# Minibinder substitutions against a bacterial CRISPR-associated protein

Target sequence: MKVWISTVGWSSFAVINPLWAACFLEEEKFIPDKVILLNNQDQNEIVKANYKIVESWVKTILIEYGIENPIINSVEANENNMKEYFETFKMVYEEHEKDNVAIDMTPGRKFMSGIAMWLASQPNSNIEKLYYLQLWGQEYQNLPFIKIPLIKQKLINVKGLMRKDD

Starting minibinder sequence: QLTEEQRKIVRINYRLLRKFDKDQVLINKFERSKGGSPEERARALAELLDFDLTEDDDDVPYDAAEERYLLRFLR

In silico complex, binder last:
Amino acid sequence: MKVWISTVGWSSFAVINPLWAACFLEEEKFIPDKVILLNNQDQNEIVKANYKIVESWVKTILIEYGIENPIINSVEANENNMKEYFETFKMVYEEHEKDNVAIDMTPGRKFMSGIAMWLASQPNSNIEKLYYLQLWGQEYQNLPFIKIPLIKQKLINVKGLMRKDD
Amino acid sequence: QLTEEQRKIVRINYRLLRKFDKDQVLINKFERSKGGSPEERARALAELLDFDLTEDDDDVPYDAAEERYLLRFLR
């Protein structure tokens, strides 16, 4: 199974666009069967709306790329307690240690990216892809990936940078 | 000249663009409302939650200009 794990922040497009860009741009594609969103425990109306947008668009993208029944799951993670967040993230990752995993670090807070990098650096890690979608211009943050100029965005697989020893 | 894989990817993303154009108006309204009043946020949220984001399978006519636009992403 191919599993995509994303940290979640304020913007729905920050979650959608890295997955969409990875599907479109990468020669070695990671098309997940399952997407797991590490979502804020505070279930305010904005979080609910962001989840609805992300679930709908991500599911539609994956179906178009050939996934018959994509699974989109939300896991509550306490962003206000780094230890609890780390334990939740690690637990979600360990549930999929026999799967192929991609992690998207684009959305969320800096410490969440630190956890993702630590997990990817572990010996025998099955994290195949570690993505960050870099964006040059705040005016583009609420646009679909395809409508952002190519020179204003760049999808980075950070795992490739970490393999400098090869 | 296009490979078979490039044509498939272009077609997939052309369909995604057409499917998402309808949603984008409501989603952008919601995103702009995040900086607005509580009333503006509640209204935009209600419209978004009542909207069916799943949409039809209509065949979209081929447009060579849009194909060339999408191909720039594959270079």
């Amino acid at each position: 199974m191919k599993v995509w794990i994303s940290t979640v922040g304020w913007s729905s497009f920050a979650v959608i666009n890295p997955l969409w860009a990875a599907c479109f741009l990468e020669e070695e594609k990671f098309i997940p069967d399952k997407v797991i969103l590490l979502n804020n425990q505070d279930q305010n109306e904005i979080v609910k709306a962001n989840y609805k947008i992300v679930e709908s668009w991500v599911k539609t993208i994956l179906i178009e790329y050939g996934i018959e029944n994509p699974i989109i799951n939300s896991v509550e993670a306490n962003e206000n307690n780094m230890k609890e967040y780390f334990e939740t993230f690690k637990m979600v990752y360990e549930e999929h240690e026999k799967d192929n995993v991609a992690i998207d670090m684009t959305p969320g807070r800096k410490f969440m990216s630190g956890i993702a990098m630590w997990l990817a650096s572990q010996p025998n890690s099955n994290i195949e892809k570690l993505y960050y979608l870099q964006l040059w211009g705040q005016e583009y943050q609420n646009l679909p990936f395809i409508k952002i100029p190519l020179i204003k965005q760049k999808l980075i697989n950070v795992k490739g940078l970490m393999r400098k020893d090869d | 000249q296009l490979t078979e894989e490039q044509r498939k990817i272009v077609r997939i993303n052309y369909r995604l663009l057409r499917k998402f154009d309808k949603d984008q108006v409501l989603i952008n309204k919601f995103e702009r409302s995040k900086g607005g009043s509580p009333e503006e946020r509640a209204r935009a949220l209600a419209e978004l939650l009542d909207f069916d984001l799943t949409e039809d399978d209509d065949d979209v006519p081929y447009d060579a200009a849009e194909e060339r636009y999408l191909l720039r992403f594959l270079r």

The target was a bacterial CRISPR-associated protein, possibly one domain of it. The site included an aromatic patch (F13, W20, F24), a helical face carrying I53, S56, W57, T60, I61, E64 and Y65, and the stretch from P144 to L150. The starting binder laid its first helix across this surface, with its second helix and the following loop near target I53 and its third helix near target F24 and I146. Every structure and outcome here was computed, and no affinity was measured.

Trial 1. The I12E, Q24D and F73Y variant was predicted to bind far more weakly than the starting design, which remained the current lead. No reliable pose emerged. Binder I12 had rested against target E64 and Y65, Q24 had hydrogen-bonded to target K147, and F73 had sat among hydrophobic residues including target F24 and I146. A new carboxylate beside target E64 may have been repelled, but the substitutions were not separated.

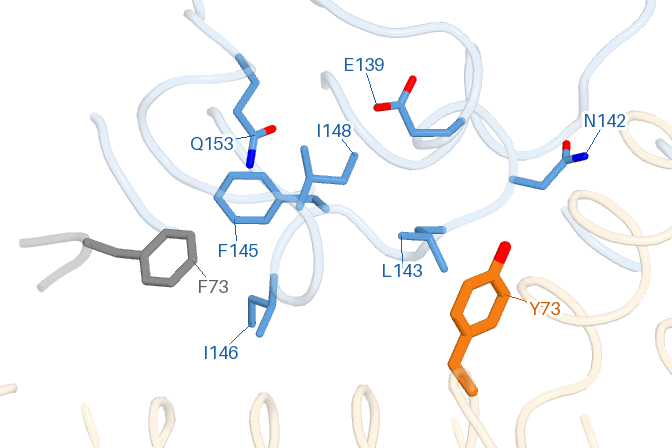
F73Y overlaid on the earlier pose near target F145, I146 and I148, with the old side chain gray, the new one orange and target residues blue. Dashes in these pictures mark polar contacts in a single prediction; the text goes by what most predictions agree on, which may be fewer bonds.

Trial 2. K34E gave a worse predicted binder, with no dependable pose. Binder K34 had lain against target W10 and hydrogen-bonded to its backbone and to target N50. Glutamate is shorter and cannot donate hydrogen bonds as lysine does, which may explain the loss.

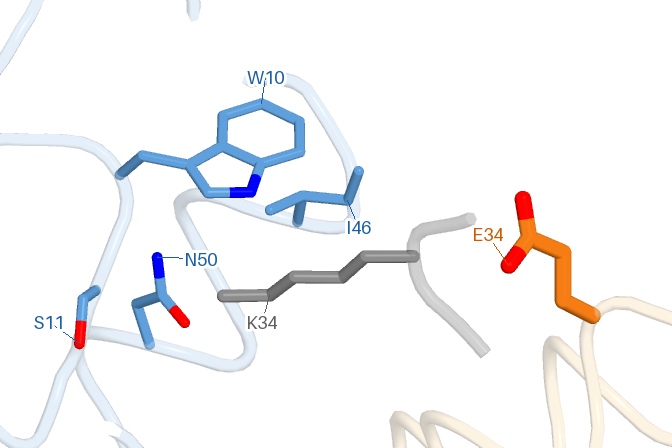
K34E overlaid on the earlier pose, near target W10 and N50.

Trial 3. Against the target, the E5L, N28Q and R41A variant performed far worse in the prediction than the current lead. It could not be placed with confidence. Binder E5 and R41 had made no lasting target contact, and N28 had only grazed target F13 and N142, so the contacts did not explain the result.

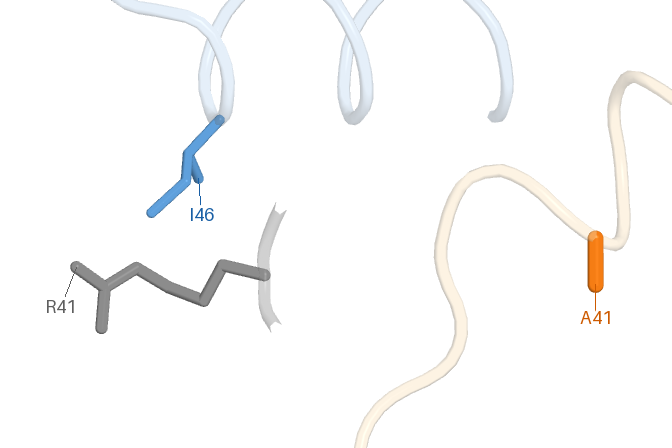
R41A overlaid on the earlier pose, near target I46.

Trial 4. With L49A, L53P and E66D in place, predicted binding stayed about level, and the current lead was kept. Binder A49 preserved the hydrogen bond to target K52, as expected for one made through the backbone. In the binder's loop, P53 still touched target S56 but no longer K52, and position 66 stayed off the interface. Some packing elsewhere, including binder D23 against target W57, disappeared at no evident net cost.

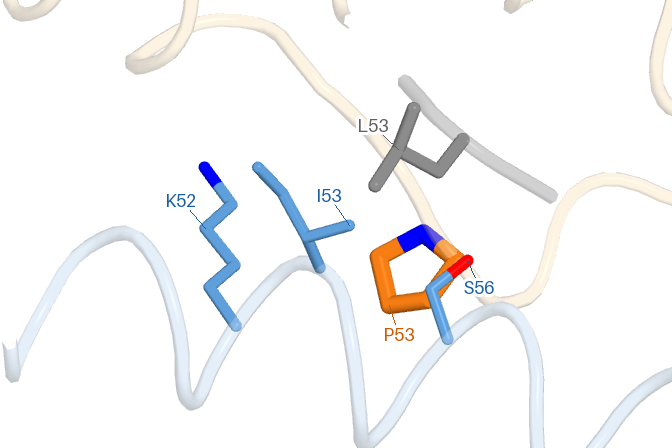
L53P with target K52, I53 and S56.

Trial 5. As a result of D50E, L53Y and F73E, much of the predicted affinity was lost. No trustworthy pose remained. Binder D50 had no regular target contact, but L53 had leaned on target K52 and S56. F73E put a charge where a ring had met target F24, L25, F145, I146 and L150, a plausible penalty that was not tested alone.

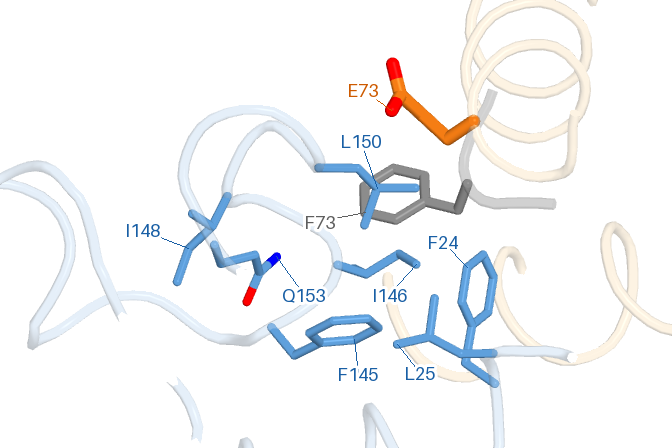
F73E with target F24, L25, F145, I146 and L150.

Trial 6. L53Y alone sharply reduced predicted binding and left the pose uncertain. Since leucine and proline had both been accommodated beside target S56, the tyrosine ring was probably too large for this loop position. This substitution could have accounted for trial 5 by itself.

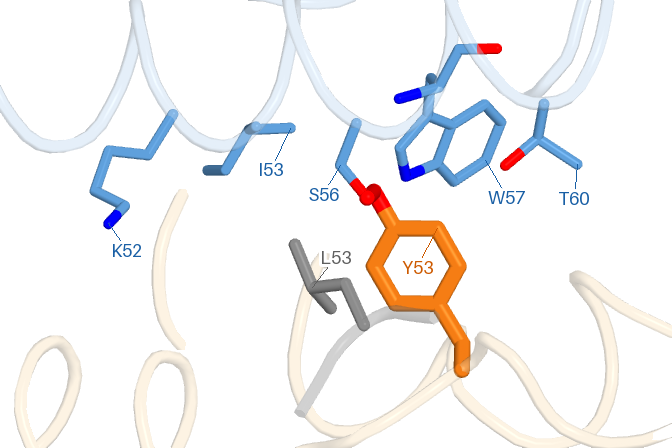
L53Y with target K52, S56, W57 and T60.

Trial 7. D21W, K34E and T54N made a far worse predicted binder. No convincing pose was found. Tryptophan could not preserve binder D21's salt bridge to target K147, while binder T54 had only brushed target S56. The drop exceeded that of K34E alone, suggesting an added cost from one or both of the other substitutions.

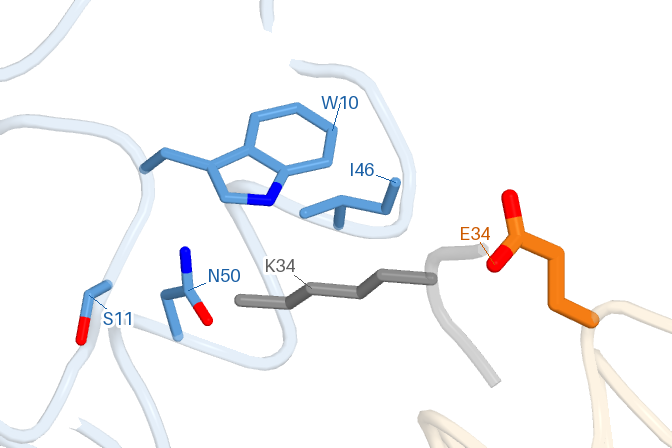
K34E overlaid on the earlier pose, beside target W10, S11 and N50.

Trial 8. The L16Q variant was predicted to perform far worse than the current lead, and its placement was unresolved. Binder L16, midway along the first helix, had nestled against target W20, T60, I61 and E64. A polar amide in this largely hydrophobic spot would probably give up water without finding replacement partners.

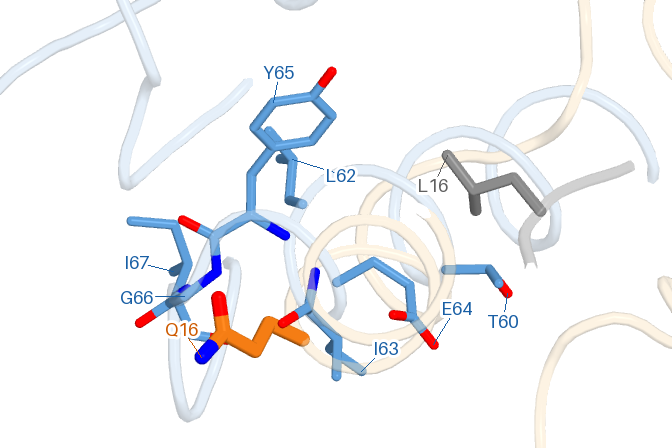
L16Q overlaid on the earlier pose, near target T60, E64 and Y65.

Trial 9. With Y14Q, D23M and L53P in place, predicted binding rose, and this variant became the current lead. Binder M23 gave up aspartate's hydrogen bond to target W57 but packed against both W57 and I53, a setting suited to a flexible nonpolar chain. P53 met target S56, W57 and T60, while position 14 remained off the interface. Nearby, binder K19 gained target W57 and T60, and binder F20 exchanged target W20 for F13. None of the substitutions could be credited alone.

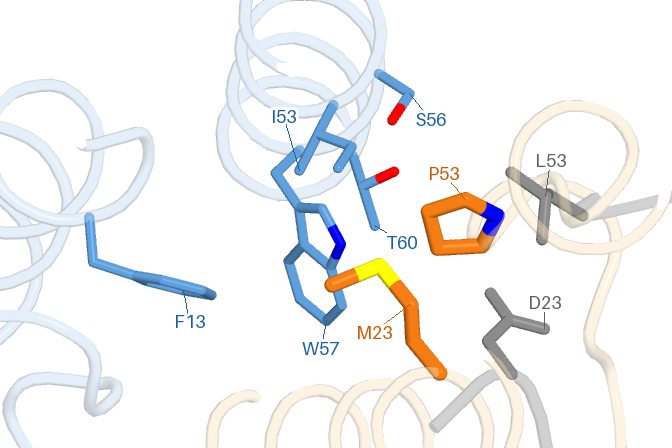
L53P and D23M near target I53, S56, W57 and T60, with the old binder overlaid on the new pose.

Trial 10. As a result of Y69R, predicted affinity was neither clearly gained nor lost, and the substitution was not kept. Binder R69, in the third helix, retained the hydrogen bond to the backbone of target I146 but lost tyrosine's packing against that residue. A long hydrogen-bond donor seemed sufficient here.

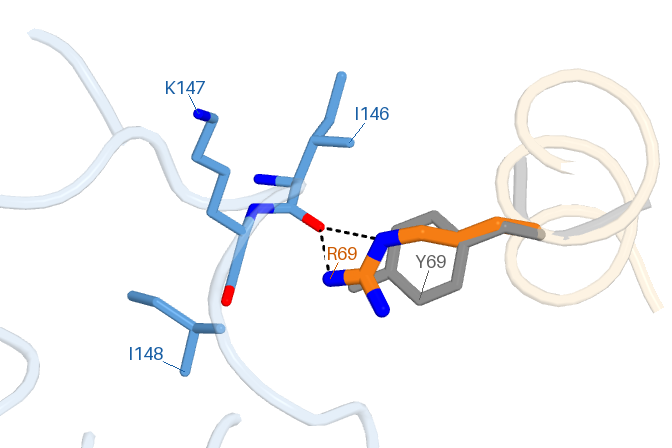
Y69R with target I146, K147 and I148.

Trial 11. The effect of I12V, K19E and P53L on predicted binding was a steep reduction. The model gave no firm pose. Valine shortened the side chain facing target E64 and Y65, and leucine undid the proline beside target S56, W57 and T60. K19E replaced a lysine lying on target W57 and T60 with an acid near target E64. Any of these could have contributed.

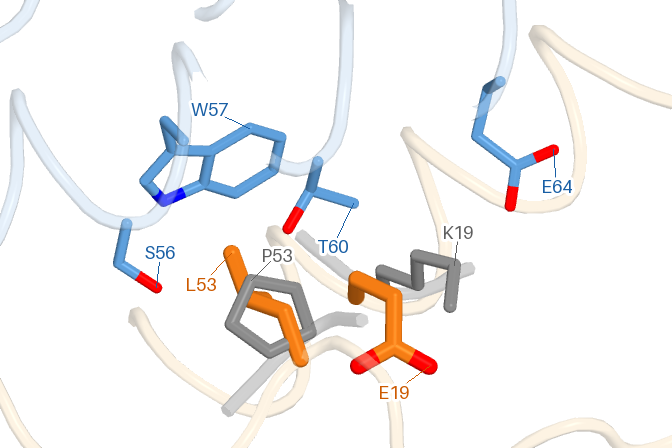
P53L and K19E with target S56, W57, T60 and E64.

Trial 12. I9T, L49D and Y69M produced a worse predicted binder. Binder T9 still touched target F24, but D49 lost leucine's packing against target A49 and K52. M69 stayed against target I146 without the hydrogen bond that both tyrosine and arginine had made. Binder M23 also lost target I53. These losses may have shared the cost.

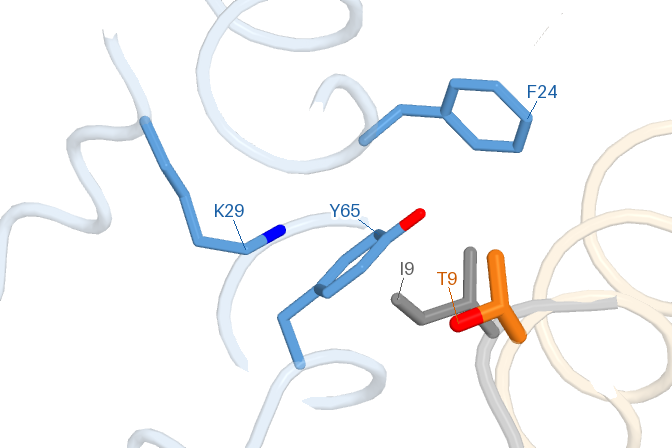
I9T with target F24, K29 and Y65.

Trial 13. Against the target, the F73Y variant was modelled as on par with the current lead, and it was not adopted. Tyrosine kept the ring's hydrophobic contacts and added hydrogen bonds to the backbone of target I146 and I148, perhaps only repaying the cost of burying its hydroxyl. This pointed toward I12E or Q24D as the trouble in trial 1, although the parent design differed.

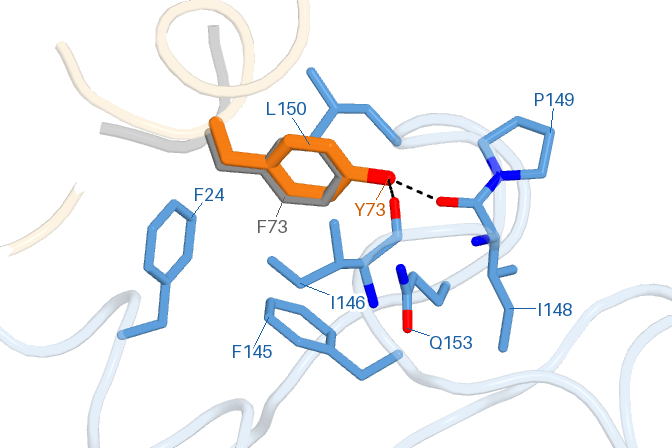
F73Y with target F24, F145, I146, I148 and L150.

Trial 14. With F20Y in place, predicted binding rose, and the variant became the current lead. Binder Y20 packed against target F13, W57, P144 and K147, just as phenylalanine had. The hydroxyl might have suited the partly polar edge near target K147, but no new hydrogen bond appeared, and the contacts left the gain unexplained.

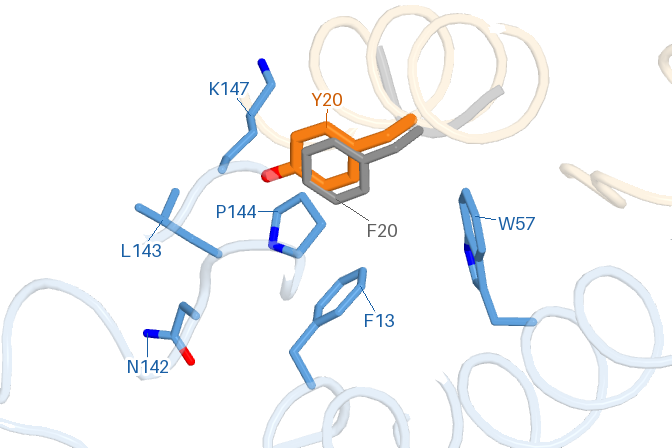
F20Y with target F13, W57, P144 and K147.

Trial 15. As a result of Y20W, M23I and L49V, predicted affinity was lost. Binder W20 no longer touched target K147. Binder I23 and V49 both lost target I53, although binder L48 picked it up. The shorter, β-branched side chains may have lacked reach, or the larger ring may have fitted less well.

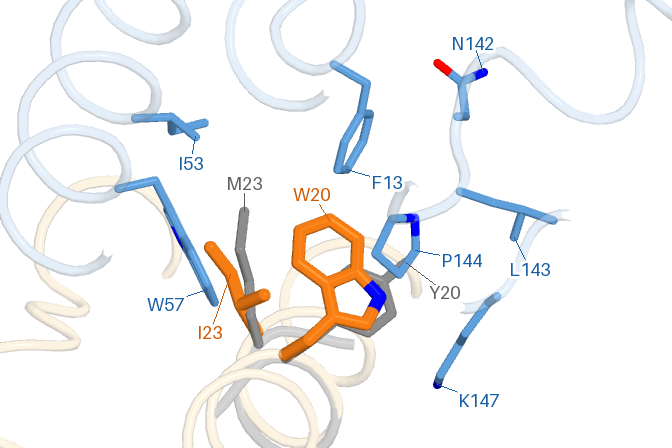
Y20W and M23I with target F13, I53, W57, P144 and K147.

Trial 16. The L16Q, K19M and R72L variant greatly reduced predicted binding, and no pose was well supported. Binder K19 had lain along target W57 and T60, and R72 had scarcely reached target L150. L16Q again placed an amide against target W20 and I61, and trial 8 suggested that this alone could suffice.

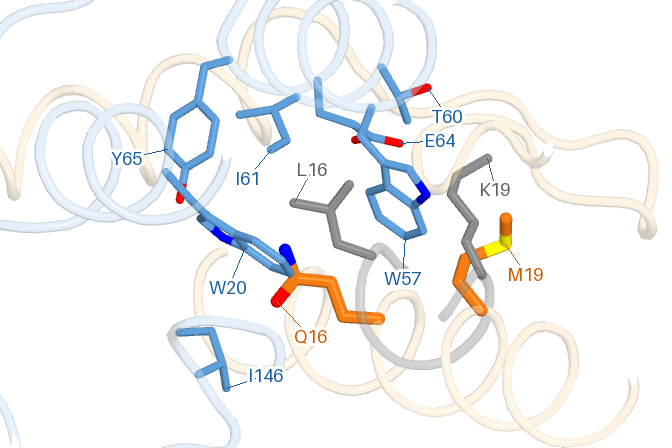
L16Q and K19M overlaid on the earlier pose, near target W20, W57, T60 and I61.

Trial 17. I12F gave a far worse predicted binder. Binder F12 still packed against target E64 and Y65, while binder L49, some distance away, lost target I53. The bulkier ring may have disturbed the seating of the first helix, but the contacts did little to explain so large a drop.

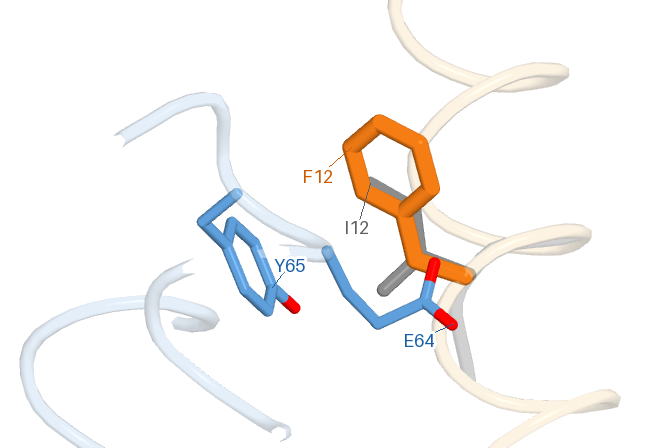
I12F with target E64 and Y65.

Trial 18. The L16Y, L70M and F73T variant performed far worse in the prediction than the current lead. It had no credible pose. Tyrosine may have crowded leucine's place against target W20 and I61, and threonine removed the ring facing target F24, F145 and L150. Binder L70 had touched target I146. The individual effects were not resolved.

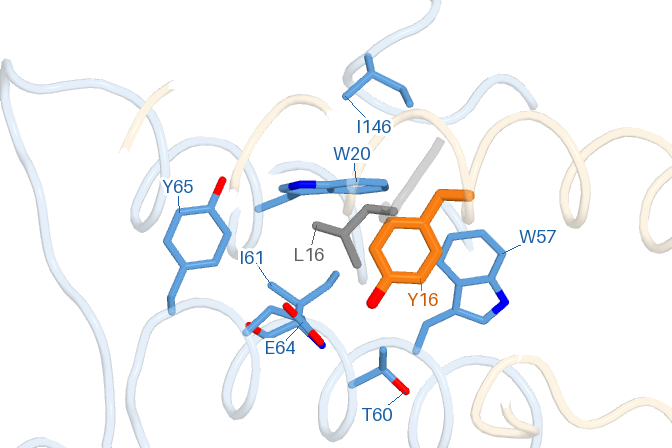
L16Y with target W20, W57, I61 and E64.

The best design overall came from trial 14 and carried Y14Q, F20Y, D23M and L53P. It had a confidently modelled interface and was predicted to bind far better than the starting design.

Final sequence: QLTEEQRKIVRINQRLLRKYDKMQVLINKFERSKGGSPEERARALAELLDFDPTEDDDDVPYDAAEERYLLRFLR

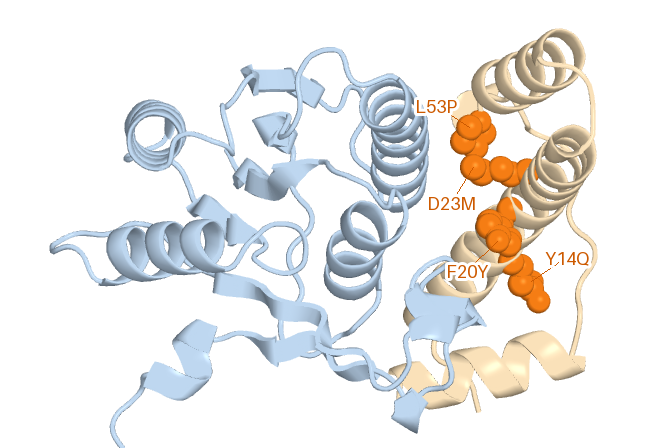
The final complex, with the target pale blue, the binder pale orange and side chains that differ from the start as orange spheres.

For this target, the predictions favored a first helix with medium-sized aliphatic side chains: binder I12 against target E64 and Y65, and L16 against target W20 and I61. They preferred tyrosine at binder position 20, among target F13, W57, P144 and K147. Binder M23 and P53 flanked target W57, though they were supported only as part of a combination. Binder N13 hydrogen-bonded to target W20 and Y65, while R15 and D21 formed salt bridges with target E64 and K147, respectively; none was tested alone. In the binder's third helix, the predictions accepted tyrosine or arginine at 69, donating to the backbone of target I146, and phenylalanine or tyrosine at 73.

The clearest binder substitutions to avoid, by these predictions, were a large ring at 12 or 53 and a polar amide at 16. K34E also hurt the starting design, although K34 was outside the final interface. Acids at 12, 19, 24, 49 and 73 appeared only in losing combinations, so the case against them was less certain.